# Reading a minibinder's interface with the NBR1 PB1 domain

The target is the PB1 domain of rat Next to BRCA1 gene 1 protein (NBR1), an autophagy receptor. The site spans a helix, a neighbouring strand and the loops at either end of that helix.

Target sequence: QVTLNVTFKNETQSFLVSDPENTTWADVEAMVKVSFDLNTIQIKYLDEENEEISINSQGEYEEALKMANIKQGNQLQMQVHEG

The starting design, a helical minibinder of 75 residues: QVNFEEYSSDPRFVRLARRYVRRFRRGRAAGDEGALEVMRSAASLRRVIRALFRAKGIPITDEQVEVIVRAIQSL

This is the structural model for those sequences.
């Protein structure tokens, strides 16, 4: 399982994804938009050096999950930008 | 139109269910491709709804999940 720690402005919401193999990037993006009541967003995650990396596709999301599993204890720090 | 009060006496369920249906309606109206993709898949909607309710600490049954899925897919 993986915990997505999603921050928009100064508000952080944590989502426990108990079945990451079956949860798609479209699912996550919809979840974020619904949770923060946003329409158009850019989502980035923080790598092990605290640099922002954009997620724009299923493949990029899967790479973020691998990094979280290997390097961050199945946690992913995500930043949401409106626009 | 779905009456969520028929499926739970917990006002948190009713409020959150109505909130989530409204937000998917907005996504559909805005032409959000990600929202449309999720709305076309009952499996995706189930996953998203469960994660949203879990994040709020509000228990939800399989029957209640299906009611919300039905409401969203009827939009």
């Amino acid at each position: 399982q993986v915990t997505l720690n999603v921050t928009f402005k100064n508000e952080t919401q944590s989502f426990l994804v108990s079945d990451p193999e079956n949860t798609t990037w479209a699912d996550v993006e919809a979840m974020v938009k619904v949770s923060f009541d946003l329409n158009t967003i850019q989502i980035k995650y923080l790598d092990e050096e605290n640099e922002e990396i954009s997620i724009n596709s299923q493949g990029e999301y899967e790479e973020a999950l691998k990094m979280a599993n290997i390097k961050q204890g199945n946690q992913l720090q995500m930043q949401v930008h409106e626009g | 139109q779905v009456n969520f009060e028929e499926y739970s006496s917990d006002p948190r369920f009713v409020r959150l269910a109505r909130r989530y249906v409204r937000r998917f309606r907005r996504g559909r109206a805005a032409g959000d491709e990600g929202a449309l993709e999720v709305m076309r898949s009952a499996a995706s909607l189930r996953r998203v709804i469960r994660a949203l309710f879990r994040a709020k600490g509000i228990p939800i049954t399989d029957e209640q999940v299906e009611v919300i899925v039905r409401a969203i897919q009827s939009l």

The target helix offers acidic D27 and nonpolar M31 and V34. The strand carries F15, L16 and V17, and the loop after the helix holds D37.

All structures and outcomes here are computed rather than measured, so read every effect on binding as a prediction. Each trial applies one or more swaps to the binder and is compared with the running best; only improvements carry forward.

## The face of the target helix

Trial 1 makes the swap L52W in binder helix 3, where leucine rests on target M31, V34 and S35. What is the consequence for binding?

Prediction: Reduced binding. No reliable bound arrangement emerges, perhaps because tryptophan is too bulky for this spot.

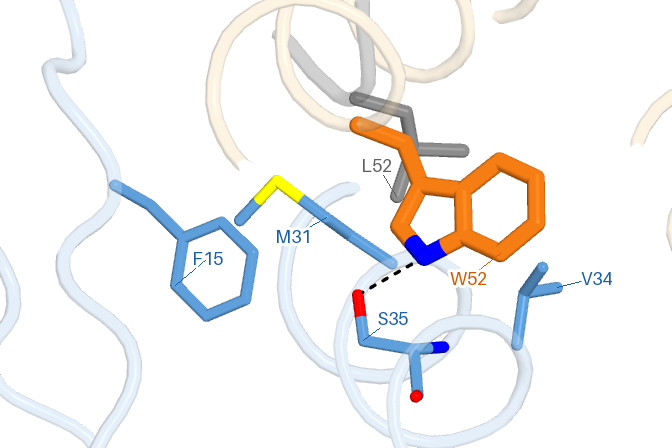
L52W beside target M31, V34 and S35, with the old side chain gray, the new one orange and target residues blue. Each close-up shows one of several predicted models, with close polar atoms joined by dashes; only those that persist from model to model count as bonds in the text.

Trial 2 combines G27A, R28K, A51L and K56H. Binder G27 and R28 have no lasting contacts, A51 grazes target F15 and M31, and K56 grazes target Q13. Does the binder now bind more or less avidly?

Prediction: Far more avidly, it seems, and this becomes the running best. L51 settles against target V17 and M31, A27 brushes target N39, and K28 and H56 stay free, while L52 loses target V34. Leucine plausibly fills a hydrophobic gap, though no swap is tested alone.

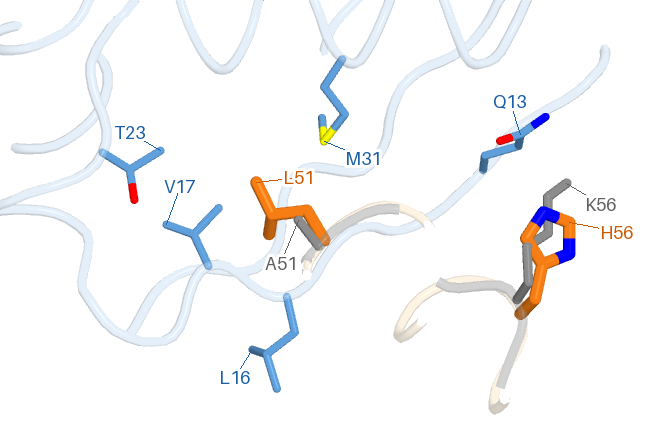
A51L and K56H with target Q13, V17 and M31.

Trial 3 brings F24Y, D32L and A55T. Binder F24 lies on target V34, D32 forms a salt bridge with target K33, and A55 meets target F15. Would these swaps make a poorer binder?

Prediction: Yes, a much poorer one, with no dependable pose. Losing a charge pair and adding hydroxyls at nonpolar contacts could both contribute.

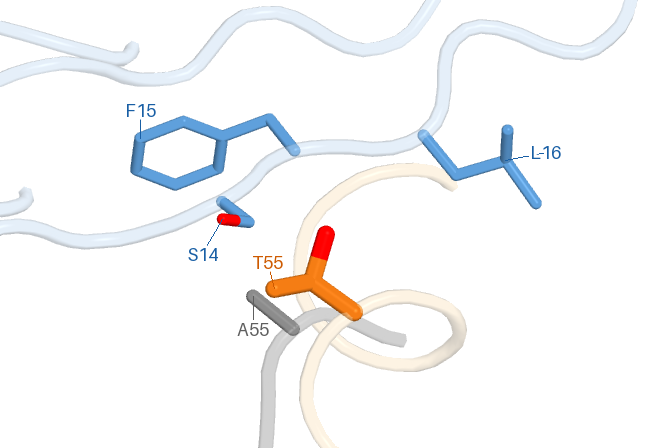
A55T beside target S14, F15 and L16.

Trial 4 tries R26F, A30W, D32E and A55H. Binder R26 pairs with target D37 and binder A30 skims target N39; D32 and A55 meet target K33 and F15. Does this variant hold on more tightly?

Prediction: Seemingly not; its grip loosens sharply, and its placement is uncertain. Both variants that enlarge A55 fare badly, suggesting little room beside target F15, but both also alter D32.

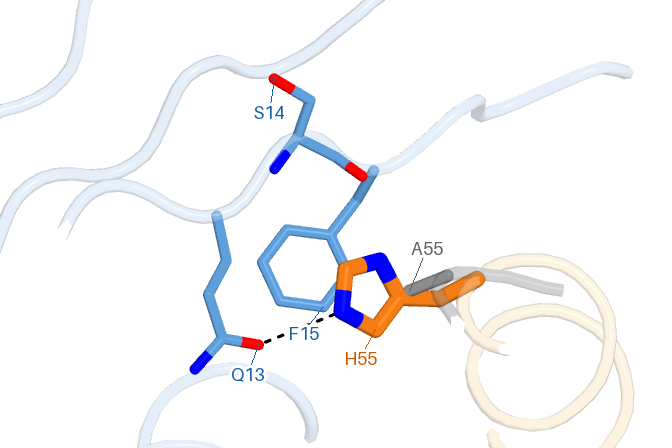
A55H beside target Q13, S14 and F15.

## The end of the helix and its surroundings

Trial 5 makes R23K in binder helix 1. The arginine hydrogen-bonds to the backbone of target V34 and S35 and leans on V34 and D37. What happens to binding?

Prediction: Greatly reduced binding, without a trustworthy pose. Lysine keeps the charge, so arginine's reach and its several hydrogen-bond donors probably matter.

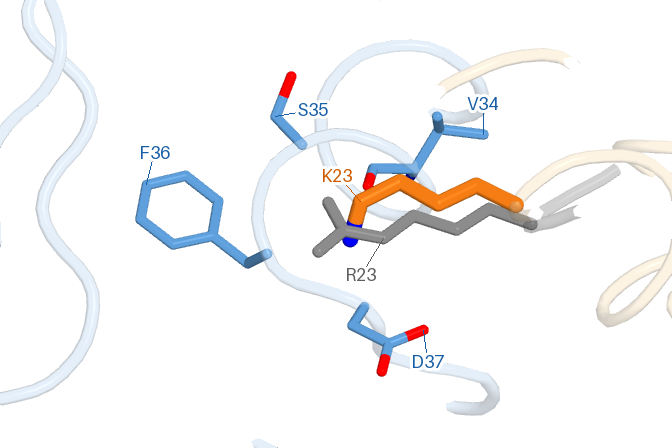
R23K with target V34, S35 and D37.

Trial 6 combines A30I, V38I, L52K and R54S. Binder A30 skims target N39, V38 covers target A26 and A30, L52 sits on target M31 and S35, and R54 reaches target L16 and S18. Is binding more or less avid?

Prediction: Far less avid, it seems, and no convincing complex forms. Burying lysine's charge at position 52 is one possible cause among several.

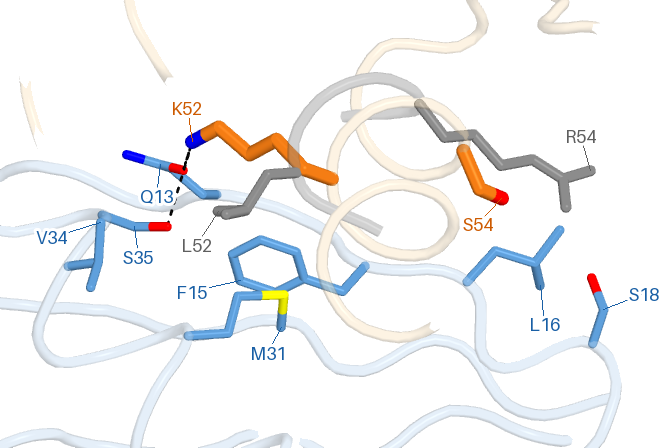
L52K and R54S with target L16, S18, M31 and S35.

Trial 7 makes R23Q, replacing the arginine that bonds to the backbone of target V34 and S35. Would this make a poorer binder?

Prediction: Yes, a poorer one. Q23 lies against target K33 and V34 and hydrogen-bonds to D37 and the L38 backbone. Binder R19 and R22 gain target D37, but F24, V38 and R54 each lose packing. Glutamine apparently finds polar partners at the cost of fit elsewhere.

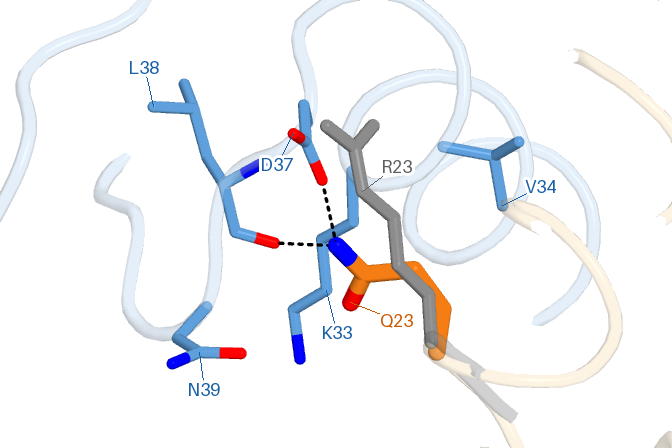
R23Q with target K33, V34, D37 and L38, the old binder laid onto the new pose.

Trial 8 brings A29E, E33R and H56K, at binder positions with no lasting target contact. Does this variant hold on more tightly?

Prediction: Seemingly yes, and it becomes the running best. The restored K56 grazes target Q13 and L52 regains target V34, while binder E29 and R33 remain unengaged. These small contact changes do not clearly explain the gain.

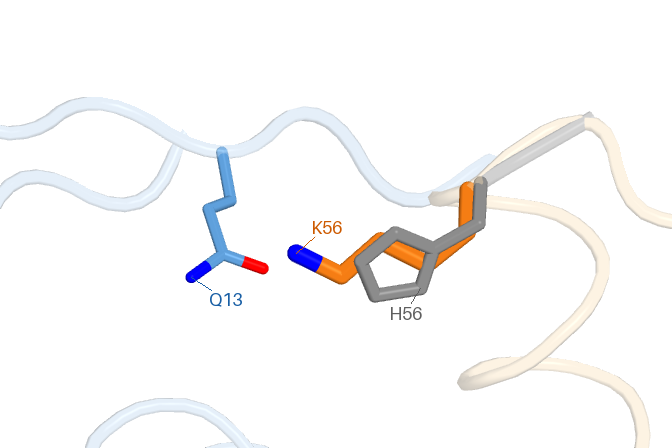
H56K beside target Q13.

Trial 9 combines R23F, D32K and E66D. R23 bonds to the target backbone and pairs with target D37, D32 pairs with target K33, and E66 has no steady partner. How does binding respond?

Prediction: Greatly reduced binding. F23 lies on target K33, V34 and D37 without polar bonds, K32 meets target N39, D66 stays free, and V38 loses target A26. The missing salt bridges and hydrogen bonds likely contribute.

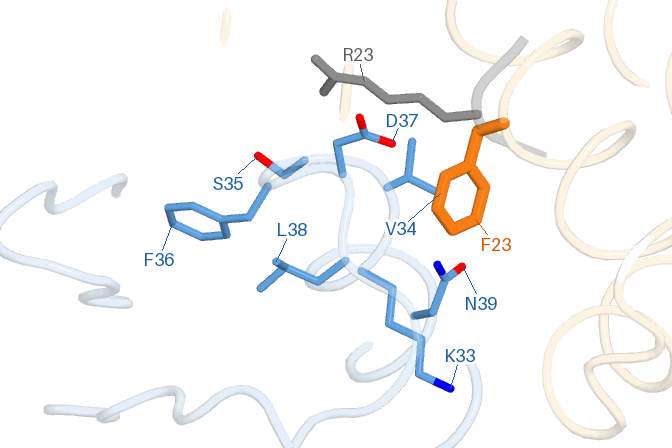
R23F with target K33, V34 and D37.

## The strand edge

Trial 10 makes R54Q in binder helix 3, where arginine rests on target L16 and hydrogen-bonds to S18. Does the binder bind more or less avidly?

Prediction: More avidly, it seems, giving a new running best. Q54 still rests on target L16 and now hydrogen-bonds to its backbone. L51 gains target F15, R47 gains target T23, and R23 trades backbone bonds at target V34 and S35 for L38. An amide can both donate and accept hydrogen bonds, which may suit an exposed strand edge.

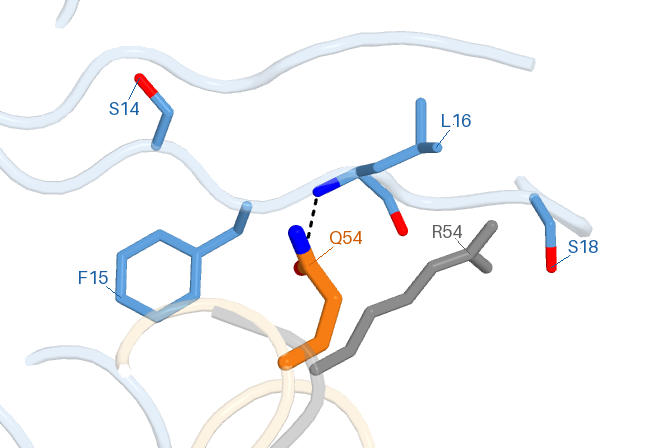
R54Q with target S14, F15, L16 and S18.

Trial 11 makes K56S, removing a lysine that only brushes target Q13. Would the binder become poorer?

Prediction: No, about as good as before, so K56 stays. S56 has no stable partner and V38 loses target A30. The light touch on target Q13 seems to matter little.

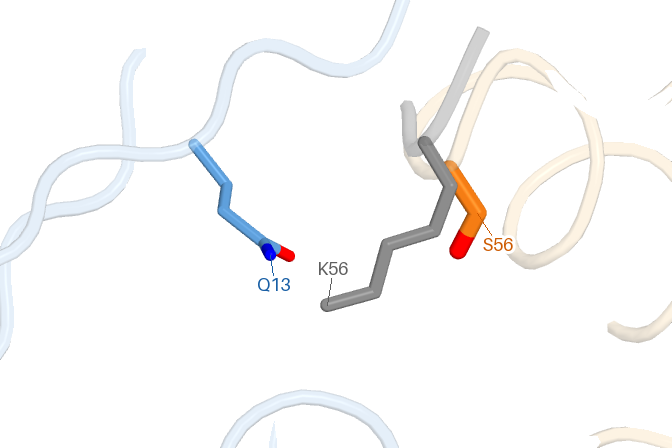
K56S beside target Q13.

## Around target D27 and M31

Trial 12 combines S44T, R47A and L52I. S44 hydrogen-bonds to target D27; R47 pairs with that aspartate, lies along target N22 and T23, and bonds to the N22 backbone. L52 covers target M31, V34 and S35. Is the hold tighter?

Prediction: Seemingly not; it loosens greatly, leaving no reliable pose. Alanine cannot replace arginine's polar bonds, and beta-branched threonine and isoleucine may fit the helix poorly.

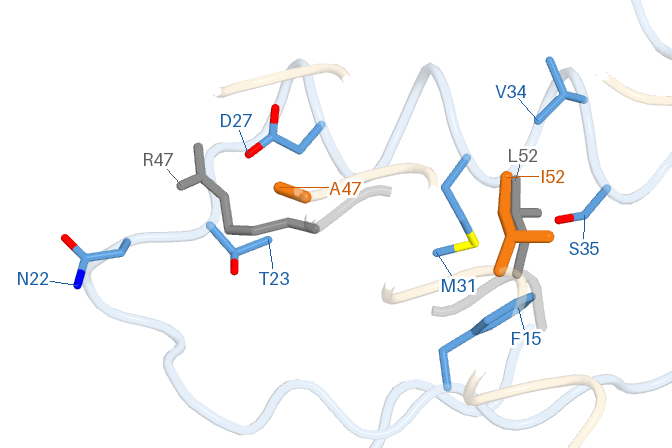
L52I and R47A with target N22, D27, M31 and V34.

Trial 13 makes V48L in binder helix 3, where valine nestles against target D27 and M31. What follows for binding?

Prediction: Greatly reduced binding. L48 keeps target M31 but exchanges D27 for A30. Both side chains are hydrophobic, so size or shape is the likely problem.

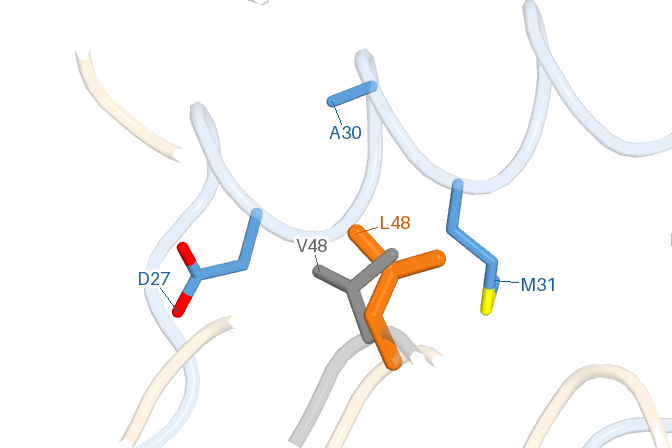
V48L with target D27, A30 and M31.

Trial 14 brings V38I, S44K and R47L. V38 covers target A26 and A30, S44 and R47 engage target D27, and R47 also holds target N22 and T23. Is binding more or less avid?

Prediction: Less avid, it seems. I38 touches target D27 and K44 forms a salt bridge with it, while L47 keeps only target T23. The new charge pair may not repay the lost bonds of R47, or the salt bridge that R23 loses with target D37.

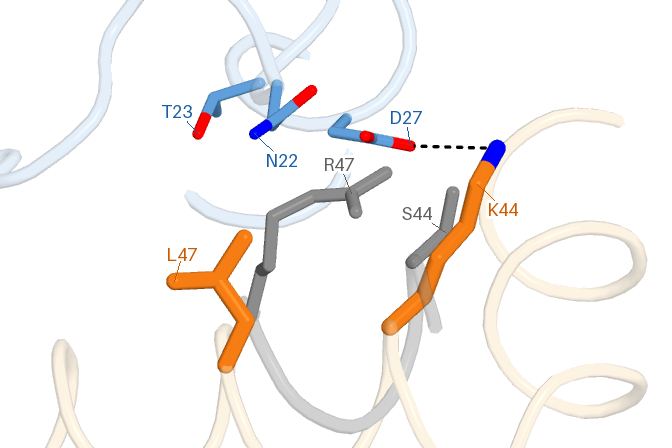
R47L and S44K with target N22, T23 and D27.

Trial 15 makes V48Y, replacing the valine on target D27 and M31. Would this give a poorer binder?

Prediction: Yes, a far poorer one, with no credible docking. Together with V48L, this suggests a space too tight for larger side chains.

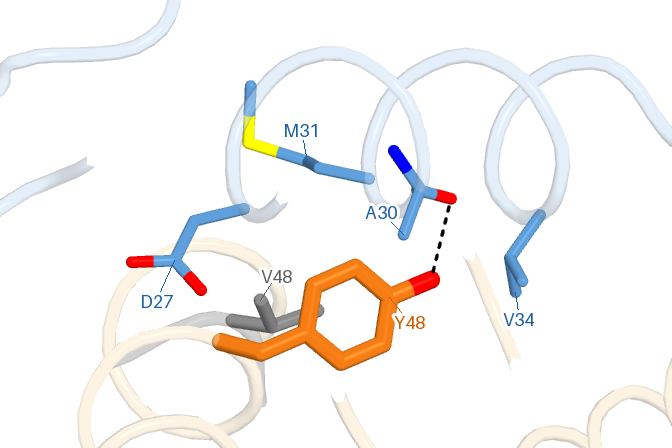
V48Y with target D27, A30, M31 and V34.

## Across the rim and centre

Trial 16 combines G34P, A43E and Q54S. Binder G34 and A43 have no steady contacts, while Q54 holds target L16 and its backbone. Does this variant grip more tightly?

Prediction: Seemingly not; its grip loosens. P34 meets target E29, but neither E43 nor S54 finds a partner. Serine is probably too short to reach the strand, though the other swaps may share responsibility.

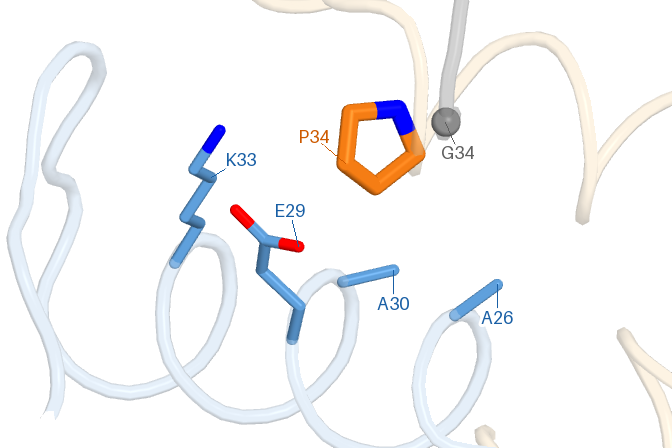
G34P with target A26, E29, A30 and K33.

Trial 17 tries E37M, R47S, V48Y and K56T. Binder E37 and K56 graze target A26 and Q13, R47 engages target N22, T23 and D27, and V48 sits on target D27 and M31. What is the effect on binding?

Prediction: Greatly reduced binding, with no settled pose. V48Y does similar harm alone and could suffice here.

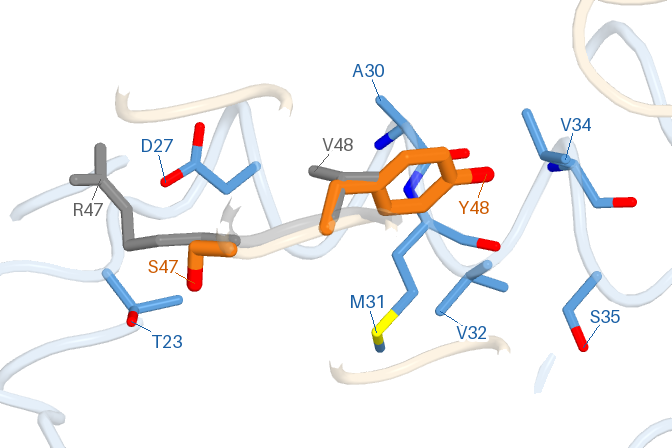
V48Y and R47S with target T23, D27 and M31, the variant laid onto the earlier design's pose.

Trial 18 combines D32Y, R47T and L52M. D32 and R47 form salt bridges with target K33 and D27, and L52 covers target M31, V34 and S35. Does the binder bind more or less avidly?

Prediction: Less avidly, it seems. Y32 hydrogen-bonds to target N39, T47 keeps only target T23, and M52 retains target M31 and V34. Losing both salt bridges plausibly outweighs the new bond.

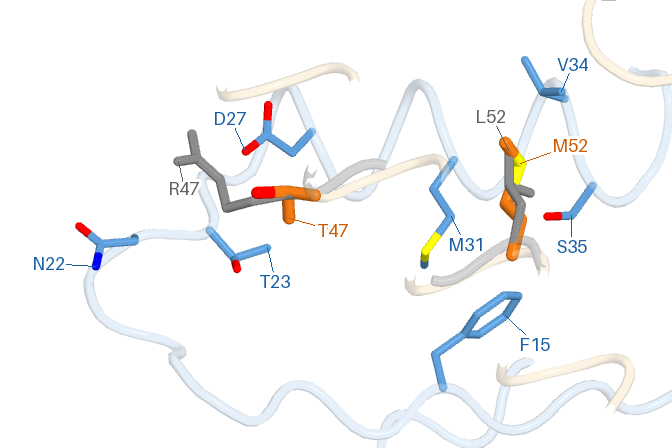
L52M and R47T with target T23, D27, M31 and V34.

## The whole interface

The best design comes from trial 10. It carries G27A, R28K, A29E, E33R, A51L and R54Q, and is predicted to bind far better than the start, with a confidently modelled interface.

Final sequence: QVNFEEYSSDPRFVRLARRYVRRFRRAKEAGDRGALEVMRSAASLRRVIRLLFQAKGIPITDEQVEVIVRAIQSL

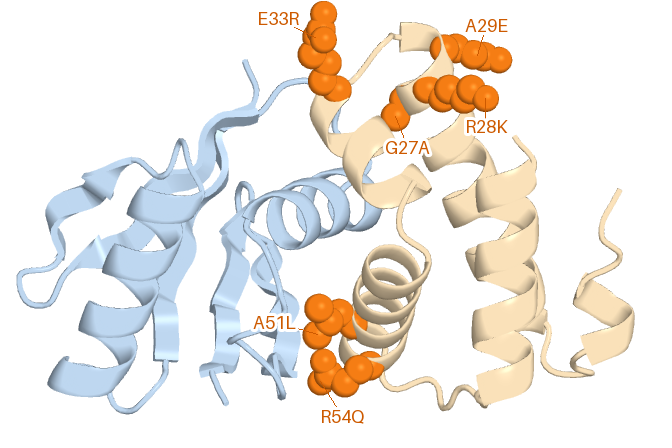
The final complex, with the target pale blue, the binder pale orange and side chains that differ from the start as orange spheres.

The predictions favor a closely fitted hydrophobic centre: compact valine at binder position 48, leucines at 51 and 52 around target M31, and probably a small residue at 55 against target F15. Aromatic Y20 and F24 cover target V34, while V38 covers target A26 and A30.

Around that centre, they favor polar side chains that reach the target backbone: arginine at 23 by the target's D37 loop, and glutamine at 54 on the strand. They also appear to favor S44 and R47 facing target D27, and D32 facing target K33, although that evidence comes from combined swaps.

The predictions argue against enlarging position 48, putting tryptophan at 52 or replacing R23, even with lysine. More tentatively, they discourage placing charge in the hydrophobic centre or giving up the salt bridges around it.